Target, a predicted NTP-binding protein with a STAS domain, from Hahella: MSARLTCAKDAQSKEMALSISGIVDLSNVADLLAEGEKAVQAADATSPLRIDVSLVENAQSVLISLLLRLVAAAEAKGLNVSVSGLTGKMFDIARVSGVETVLPLADEAV

Starting design, an 89-residue minibinder: SEEEEEEEISEDFIKEIIKLLKMLIKEGDPLIKKVAKAILKRIEEGKSENAMFALELLIQLLMLSGDDSPEVKEILKKAIKLYKKYLSQ

The predicted pose of the binder on its target:
């Protein structure tokens, strides 16, 4: 149930996928951010980056804080970044707080 | 006399969070500034019912910033005190 962060390149799309899974909470969020920032700094600036949270369990508000910091790091490096898998309660919370406008949320049409 | 503490606490809370947001727009990093502006706009439009969650988010963003400056540390202390004051009541 511990949170994990993995980064892999999709062979078809050439997109980098930074996937977060498990339970993100205050006890692990700083470590996850450090891992994610490393992955962002290592990413090829010409490749799109997708931050996927579809496998996060029992999402807490701190997930939004993690996403905001990772997106900011990716944008500061000039990456084309998007966020996928932010749905349900966490999307609603982001929207009513107004911060969904700060997140580059992926098109849900798939 | 009627207990109006919740309305006045809510009004006082909104005044205090607006003050905090303005300090963050001035002193925060670029992300903090962007988020604080978005939250402030929502509150100024009269949409303040989620202000406790917004404060929690700002605290988390400040804790994750790694900014050790005295100004940011003081703002973080004020934000936590405000959050605890209205959460535990």
């Amino acid at each position: 149930m511990s949170a994990r962060l993995t980064c892999a390149k999709d062979a078809q799309s050439k997109e980098m996928a930074l996937s977060i899974s498990g339970i993100v909470d205050l006890s692990n969020v700083a470590d996850l951010l450090a891992e994610g920032e490393k992955a962002v700094q290592a990413a090829d600036a010409t490749s799109p980056l997708r931050i996927d949270v579809s496998l996060v369990e029992n999402a807490q508000s701190v997930l939004i804080s993690l996403l905001l910091r990772l997106v900011a790091a990716a944008e500061a490096k000039g990456l084309n970044v998007s966020v996928s898998g932010l749905t349900g309660k966490m999307f609603d919370i982001a929207r009513v707080s107004g911060v969904e406008t700060v997140l580059p949320l992926a098109d849900e049409a798939v | 006399s009627e207990e109006e503490e919740e309305e006045e606490i809510s009004e006082d809370f909104i005044k205090e969070i607006i003050k905090l947001l303005k300090m963050l727009i001035k002193e925060g990093d670029p992300l903090i500034k962007k988020v604080a502006k978005a939250i402030l706009k929502r509150i100024e439009e009269g949409k303040s019912e989620n202000a406790m969650f917004a404060l929690e988010l700002l605290i988390q963003l400040l804790m994750l910033s790694g900014d050790d400056s005295p100004e940011v540390k003081e703002i973080l202390k004020k934000a936590i005190k405000l959050y605890k004051k209205y959460l535990s009541q």

The site was a mostly helical surface of the target, with a hydrophobic stretch formed by I64, L68, I93, V99 and V102, a patch at V29, A30 and L33, and the polar side chains of S61, S65 and R69. The binder met it mainly with its second and third helices. Helix 2 presented L31, K34, V35 and R42, helix 3 presented F53, E56, L57, Q60, L61 and L64, and loops supplied D29 and N50. Every structure and binding effect described here was computed, not measured.

## Trial 1: Two isoleucines in helix 3

With L57->I/L62->I, the design ranked above the start as a predicted binder and became the current lead. Binder L57 had spread across target I64, S65, L68 and V99, whereas I57 rested against I64 and made a backbone hydrogen bond to S65. Binder position 62 had no steady contact before or after. That made position 57 the likelier source of the gain, perhaps through a better fit of the β-branched side chain, although the edits were not separated.

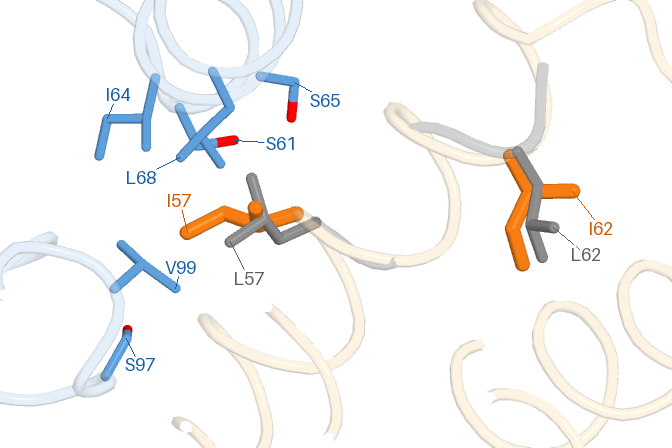
Binder edits L57->I/L62->I, with old side chains in gray, new ones in orange, and target residues including I64, S65 and L68 in blue. These views use one predicted model apiece and draw its polar contacts as dashes; the text follows the consensus of the predictions, so the two can differ.

## Trial 2: Tyrosines at 29 and 38

For the D29->Y/A38->Y variant, predicted affinity declined sharply from that of the current lead. Binder D29 had formed a salt bridge with target R69, and the tyrosine found no steady partner. Binder Y38 leaned on target V102, which the alanine had only grazed, but binder V35, I39 and F53 lost their contacts with target V102, V99 and I93, respectively. Both the missing charge and a ring wedged under helix 2 could have contributed.

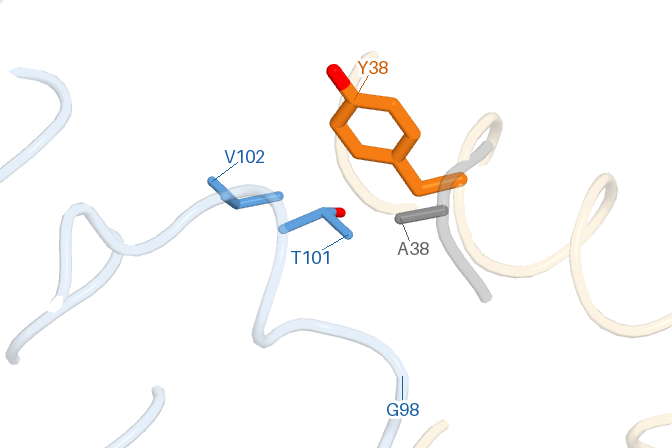
Binder edit A38->Y with target G98, T101 and V102.

## Trial 3: Hydroxyls at 31 and 50

Modelled engagement of the target by the L31->T/N50->S variant was about unchanged, and the current lead stayed. Binder T31 kept the leucine's contacts with target L68 and A72 but not with R69. Binder S50, like the asparagine, lay against target V96 and hydrogen-bonded to its backbone, while letting go of S97. The smaller side chains apparently preserved enough of each interaction.

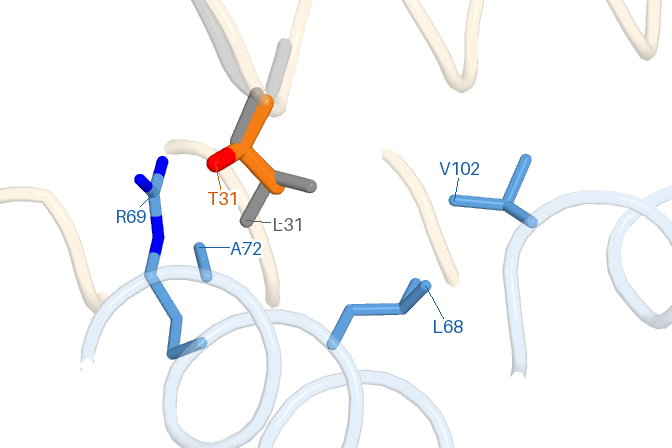
Binder edit L31->T with target L68, R69, A72 and V102.

## Trial 4: Aromatics at 29 and 31

The prediction for D29->Y/L31->F was strongly affinity-reducing. Binder Y29 only brushed target R69, so the salt bridge was gone again, and binder L61 lost its backbone hydrogen bond to the same arginine. Binder F31 still covered target L68 and A72, and reached V102 in place of R69. The edit shared with trial 2 suggested that the lost charge pair mattered, though the phenylalanine may have had its own cost.

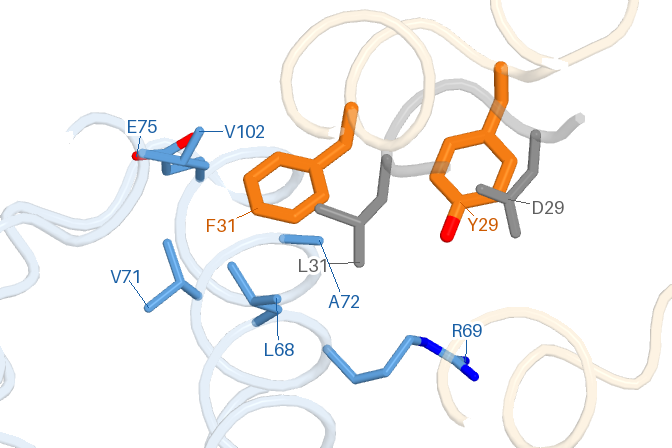
Binder edits D29->Y/L31->F with target residues including L68, R69, A72 and V102.

## Trial 5: Tryptophan at 31, serine at 64

In the modelled complex, L31->W/L64->S reduced affinity substantially. Binder W31 lay across target L68, V71, A72 and V102. Binder L64 had covered target V29, A30 and L33 along with S65 and R69, but serine kept only R69, to which it hydrogen-bonded. Binder Q60 also lost its hydrogen bond to target S61. Uncovering the hydrophobic patch was a plausible cause, with the bulk of the tryptophan a second candidate.

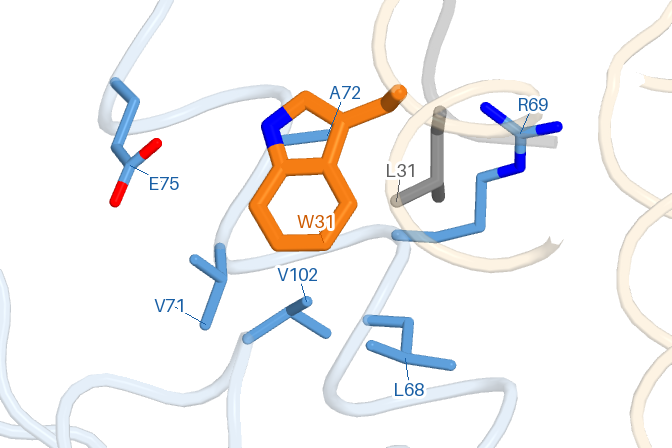
Binder edit L31->W with target residues including L68, V71, A72 and V102.

## Trial 6: Tryptophan at 35, leucine at 57

Once V35->W/I57->L was introduced, the predicted interaction weakened greatly. Binder V35 had sat against target L68 and V102, while the tryptophan lay over G98 and V99 and hydrogen-bonded to the backbone of S97. Binder I39 and R42 lost their own contacts with target V99 and G98, as though the indole had displaced them. Restoring binder L57 also removed the backbone hydrogen bond to target S65, so either edit could have hurt.

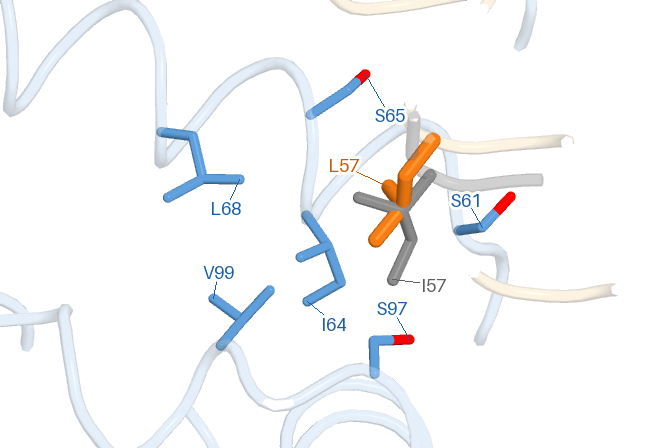
Binder edit I57->L with target residues including I64, S65, L68 and V99.

## Trial 7: Two loop positions

With D29->N/N50->L, the design ranked far below the current lead as a predicted binder. Asparagine is nearly the shape of aspartate but uncharged, and binder N29 made no steady target contact. Binder L50 stayed against target V96 and S97, but its side chain could not hydrogen-bond to the V96 backbone. Hydrogen bonds from binder Q60 and L61 to target S65 and R69 also disappeared. The combined loss of polar contacts probably explained the drop.

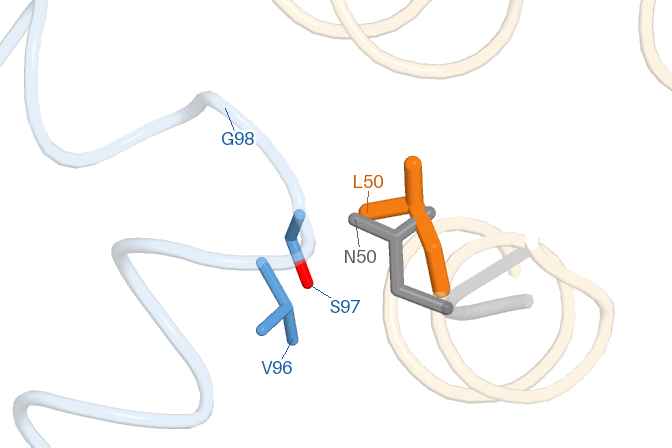
Binder edit N50->L with target V96, S97 and G98.

## Trial 8: Basic residues in helix 3

For the L61->R/L64->K variant, computed affinity fell steeply. The binder could not be placed reliably on the target, so there were no new contacts to interpret. In the current lead, binder L61 lay against target S65 and L68, and binder L64 covered the patch around target L33. Positive charges would be expected to suit those positions poorly, facing nonpolar surface and sitting beside target R69.

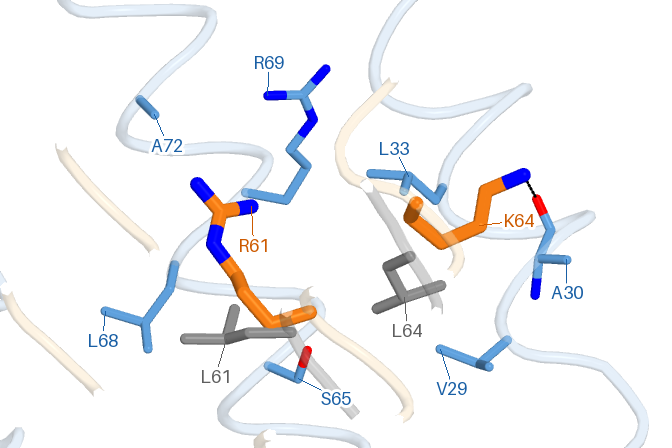
Binder edits L61->R/L64->K with target residues including V29, L33, L68 and R69.

## Trial 9: Leucine at 50, phenylalanine at 57

Predicted engagement by the N50->L/I57->F variant waned markedly. Binder L50 again touched target V96 without the hydrogen bond to its backbone. Binder F57 reached target S61, I64 and V99 but gave up the backbone hydrogen bond to S65, and binder V35 came away from target V102. The ring may have been too large here, although both variants carrying binder L50 fared badly.

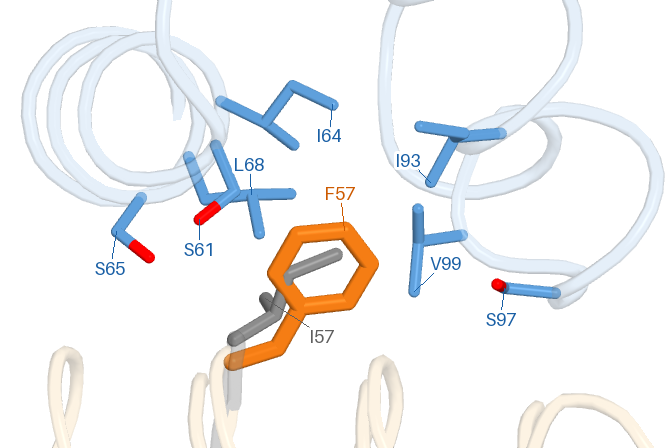
Binder edit I57->F with target residues including S61, I64, S65 and V99.

## Trial 10: Valines at 31 and 53

The prediction for L31->V/F53->V was roughly affinity-neutral, and neither edit was kept. Binder V31 retained the leucine's contacts with target L68, R69 and A72. Binder F53 had rested on target I93, whereas valine only skimmed I93 and S97. That this made so little difference suggested that the ring was dispensable.

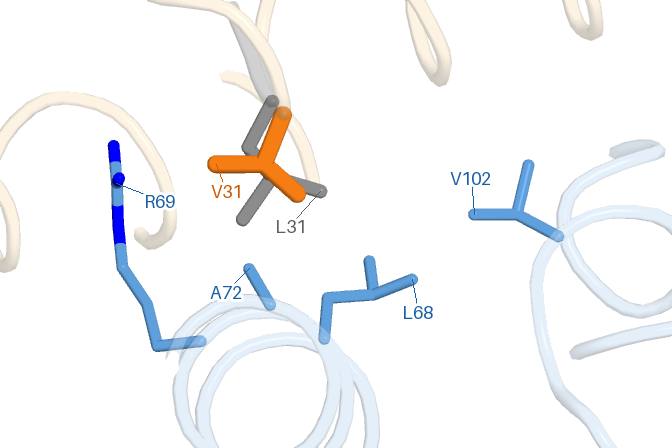
Binder edit L31->V with target L68, R69, A72 and V102.

## Trial 11: Aromatics at 35 and 57

For the modelled complex, V35->F/I57->Y was a strongly affinity-reducing change. Binder F35 left target L68 and V102 for V99, which binder I39 no longer reached, much as in trial 6. Binder Y57 touched target S61, I64 and S97 and hydrogen-bonded to the backbone of I93, but the bond to S65 was lost. Binder L31 also parted from target A72, and binder R42 from the backbone of target R95. The rings seemed to make their contacts at the expense of the seating of helix 2.

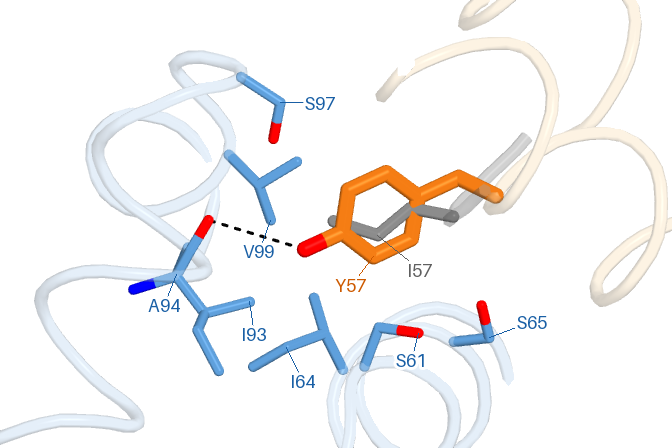
Binder edit I57->Y with target residues including S61, I64, I93 and S97.

## Trial 12: Valine at 32, tyrosine at 53

Once I32->V/F53->Y was introduced, the predicted interaction persisted essentially unaltered, and so did the current lead. Binder position 32 only grazed target R69 with either side chain, and binder Y53 sat on target I93 as the phenylalanine had. Elsewhere, binder I57 gained target V99, while binder Q60 lost its hydrogen bond to target S65. Both substitutions were conservative, in keeping with the outcome.

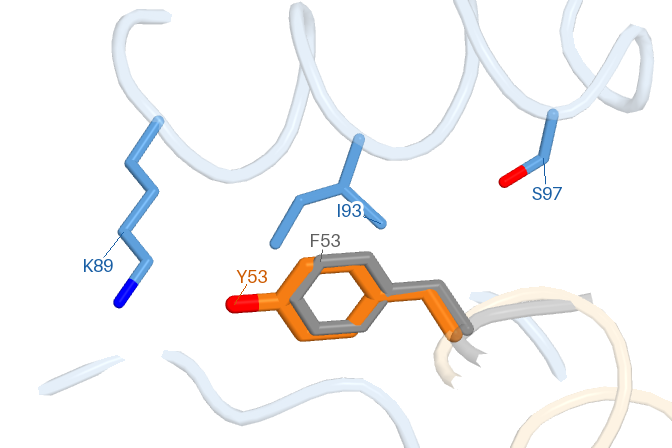
Binder edit F53->Y with target K89, I93 and S97.

## Trial 13: Tyrosines at 53 and 64

With F53->Y/L64->Y, the design ranked alongside the current lead as a predicted binder and did not replace it. Binder Y53 kept target I93 and added S61. Binder Y64 lost target S65 and R69 but still covered V29, A30 and L33, which the serine of trial 5 had left bare. That contrast argued for the value of covering this patch. Binder I57 lost its backbone hydrogen bond to target S65, so that bond appeared not to be essential.

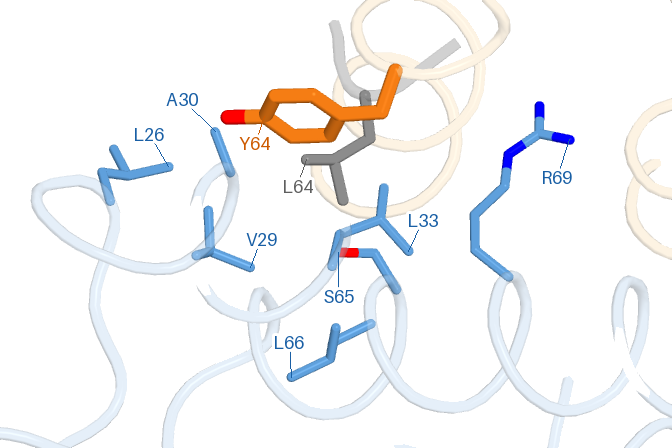
Binder edit L64->Y with target residues including V29, A30, L33 and R69.

## Trial 14: Threonine at 42, arginine at 49

For the R42->T/E49->R variant, predicted affinity improved, and it became the current lead. Binder R42 had made a salt bridge with target E100 and a hydrogen bond to the backbone of R95, and threonine kept only the contact with target G98. Binder E49 had no steady partner, and R49 merely brushed target V96. The contacts therefore did not explain the gain, and neither edit could be credited alone.

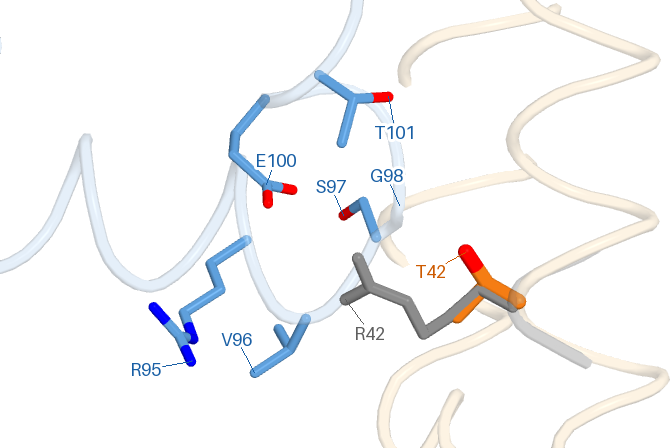
Binder edit R42->T with target residues including R95, G98 and E100.

## Trial 15: Lysine at 29, phenylalanine at 39

Modelled engagement by the D29->K/I39->F variant dropped far below that of the current lead. Binder K29 made no steady contact, replacing the partner of target R69 with a like charge. Binder F39 kept target V99 and added S97, but binder A54 lost S97 and binder V35 lost target V102. Crowding may have contributed. Still, tyrosine, asparagine and lysine at binder position 29 had all accompanied large losses, which pointed to the salt bridge.

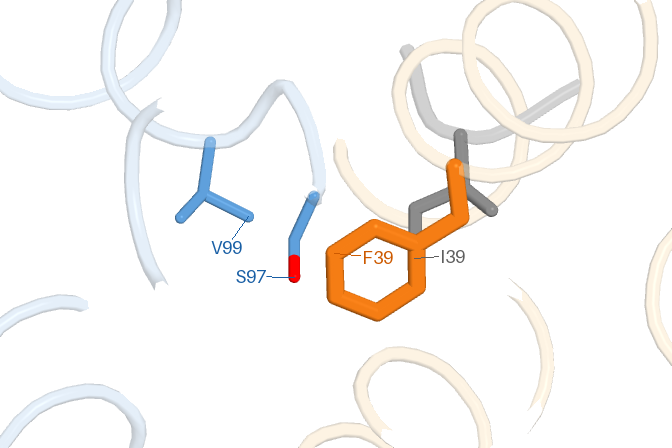
Binder edit I39->F with target S97 and V99.

## Trial 16: Leucine at 53, tyrosine at 60

The prediction for F53->L/Q60->Y was close to affinity-neutral, and the current lead stood. Binder L53 maintained the contact with target I93. Binder Q60 had hydrogen-bonded to target S61 and S65 and touched V62, whereas tyrosine lay against target L26, S61 and V62 without those bonds. The added packing may have offset the lost polar contacts.

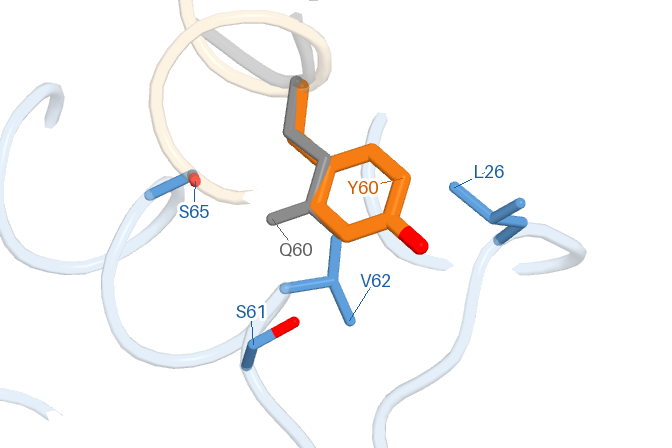
Binder edit Q60->Y with target L26, S61, V62 and S65.

## The final design and what the target favors

The best design came from trial 14. It carried L57->I/L62->I and R42->T/E49->R, ranked above the start as a predicted binder, and had a confidently modelled interface.

Final sequence: SEEEEEEEISEDFIKEIIKLLKMLIKEGDPLIKKVAKAILKTIEEGKSRNAMFALEILIQLIMLSGDDSPEVKEILKKAIKLYKKYLSQ

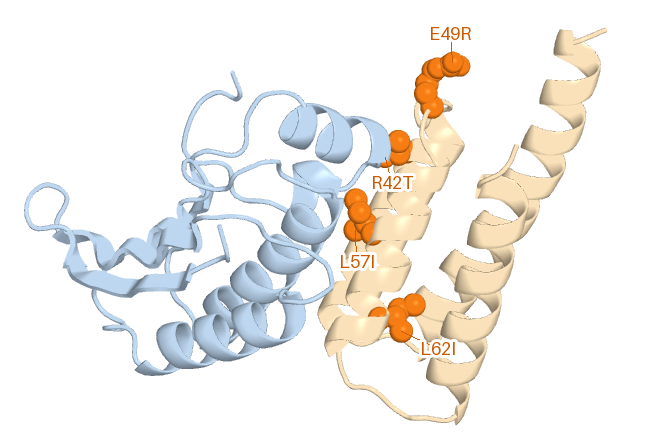
The whole final complex, with the target in pale blue, the binder in pale orange, and the side chains that differ from the start as orange spheres.

Because the edits came in pairs, preferences at single positions remain inferences. The predictions favored an aspartate at binder position 29 to pair with target R69, next to a compact aliphatic core: binder V35 against target L68 and V102, binder I39 against target V99, binder I57 against target I64, and binder L61 against target S65 and L68. At binder position 64 they favored a side chain able to cover target V29, A30 and L33, with leucine or tyrosine serving. Near target V96, they favored a small hydrogen-bonding residue at binder position 50, and they preferred binder T42 and R49 as a pair.

The predictions were more permissive elsewhere in the binder, accepting leucine, valine or threonine at 31, aromatic or aliphatic residues at 53, and glutamine or tyrosine at 60. They disfavored designs that removed the charge at 29, put basic residues at 61 and 64, shrank 64 to serine, placed leucine at 50, or introduced aromatic rings at 31, 35, 38, 39 or 57, even when those rings reached new parts of the target.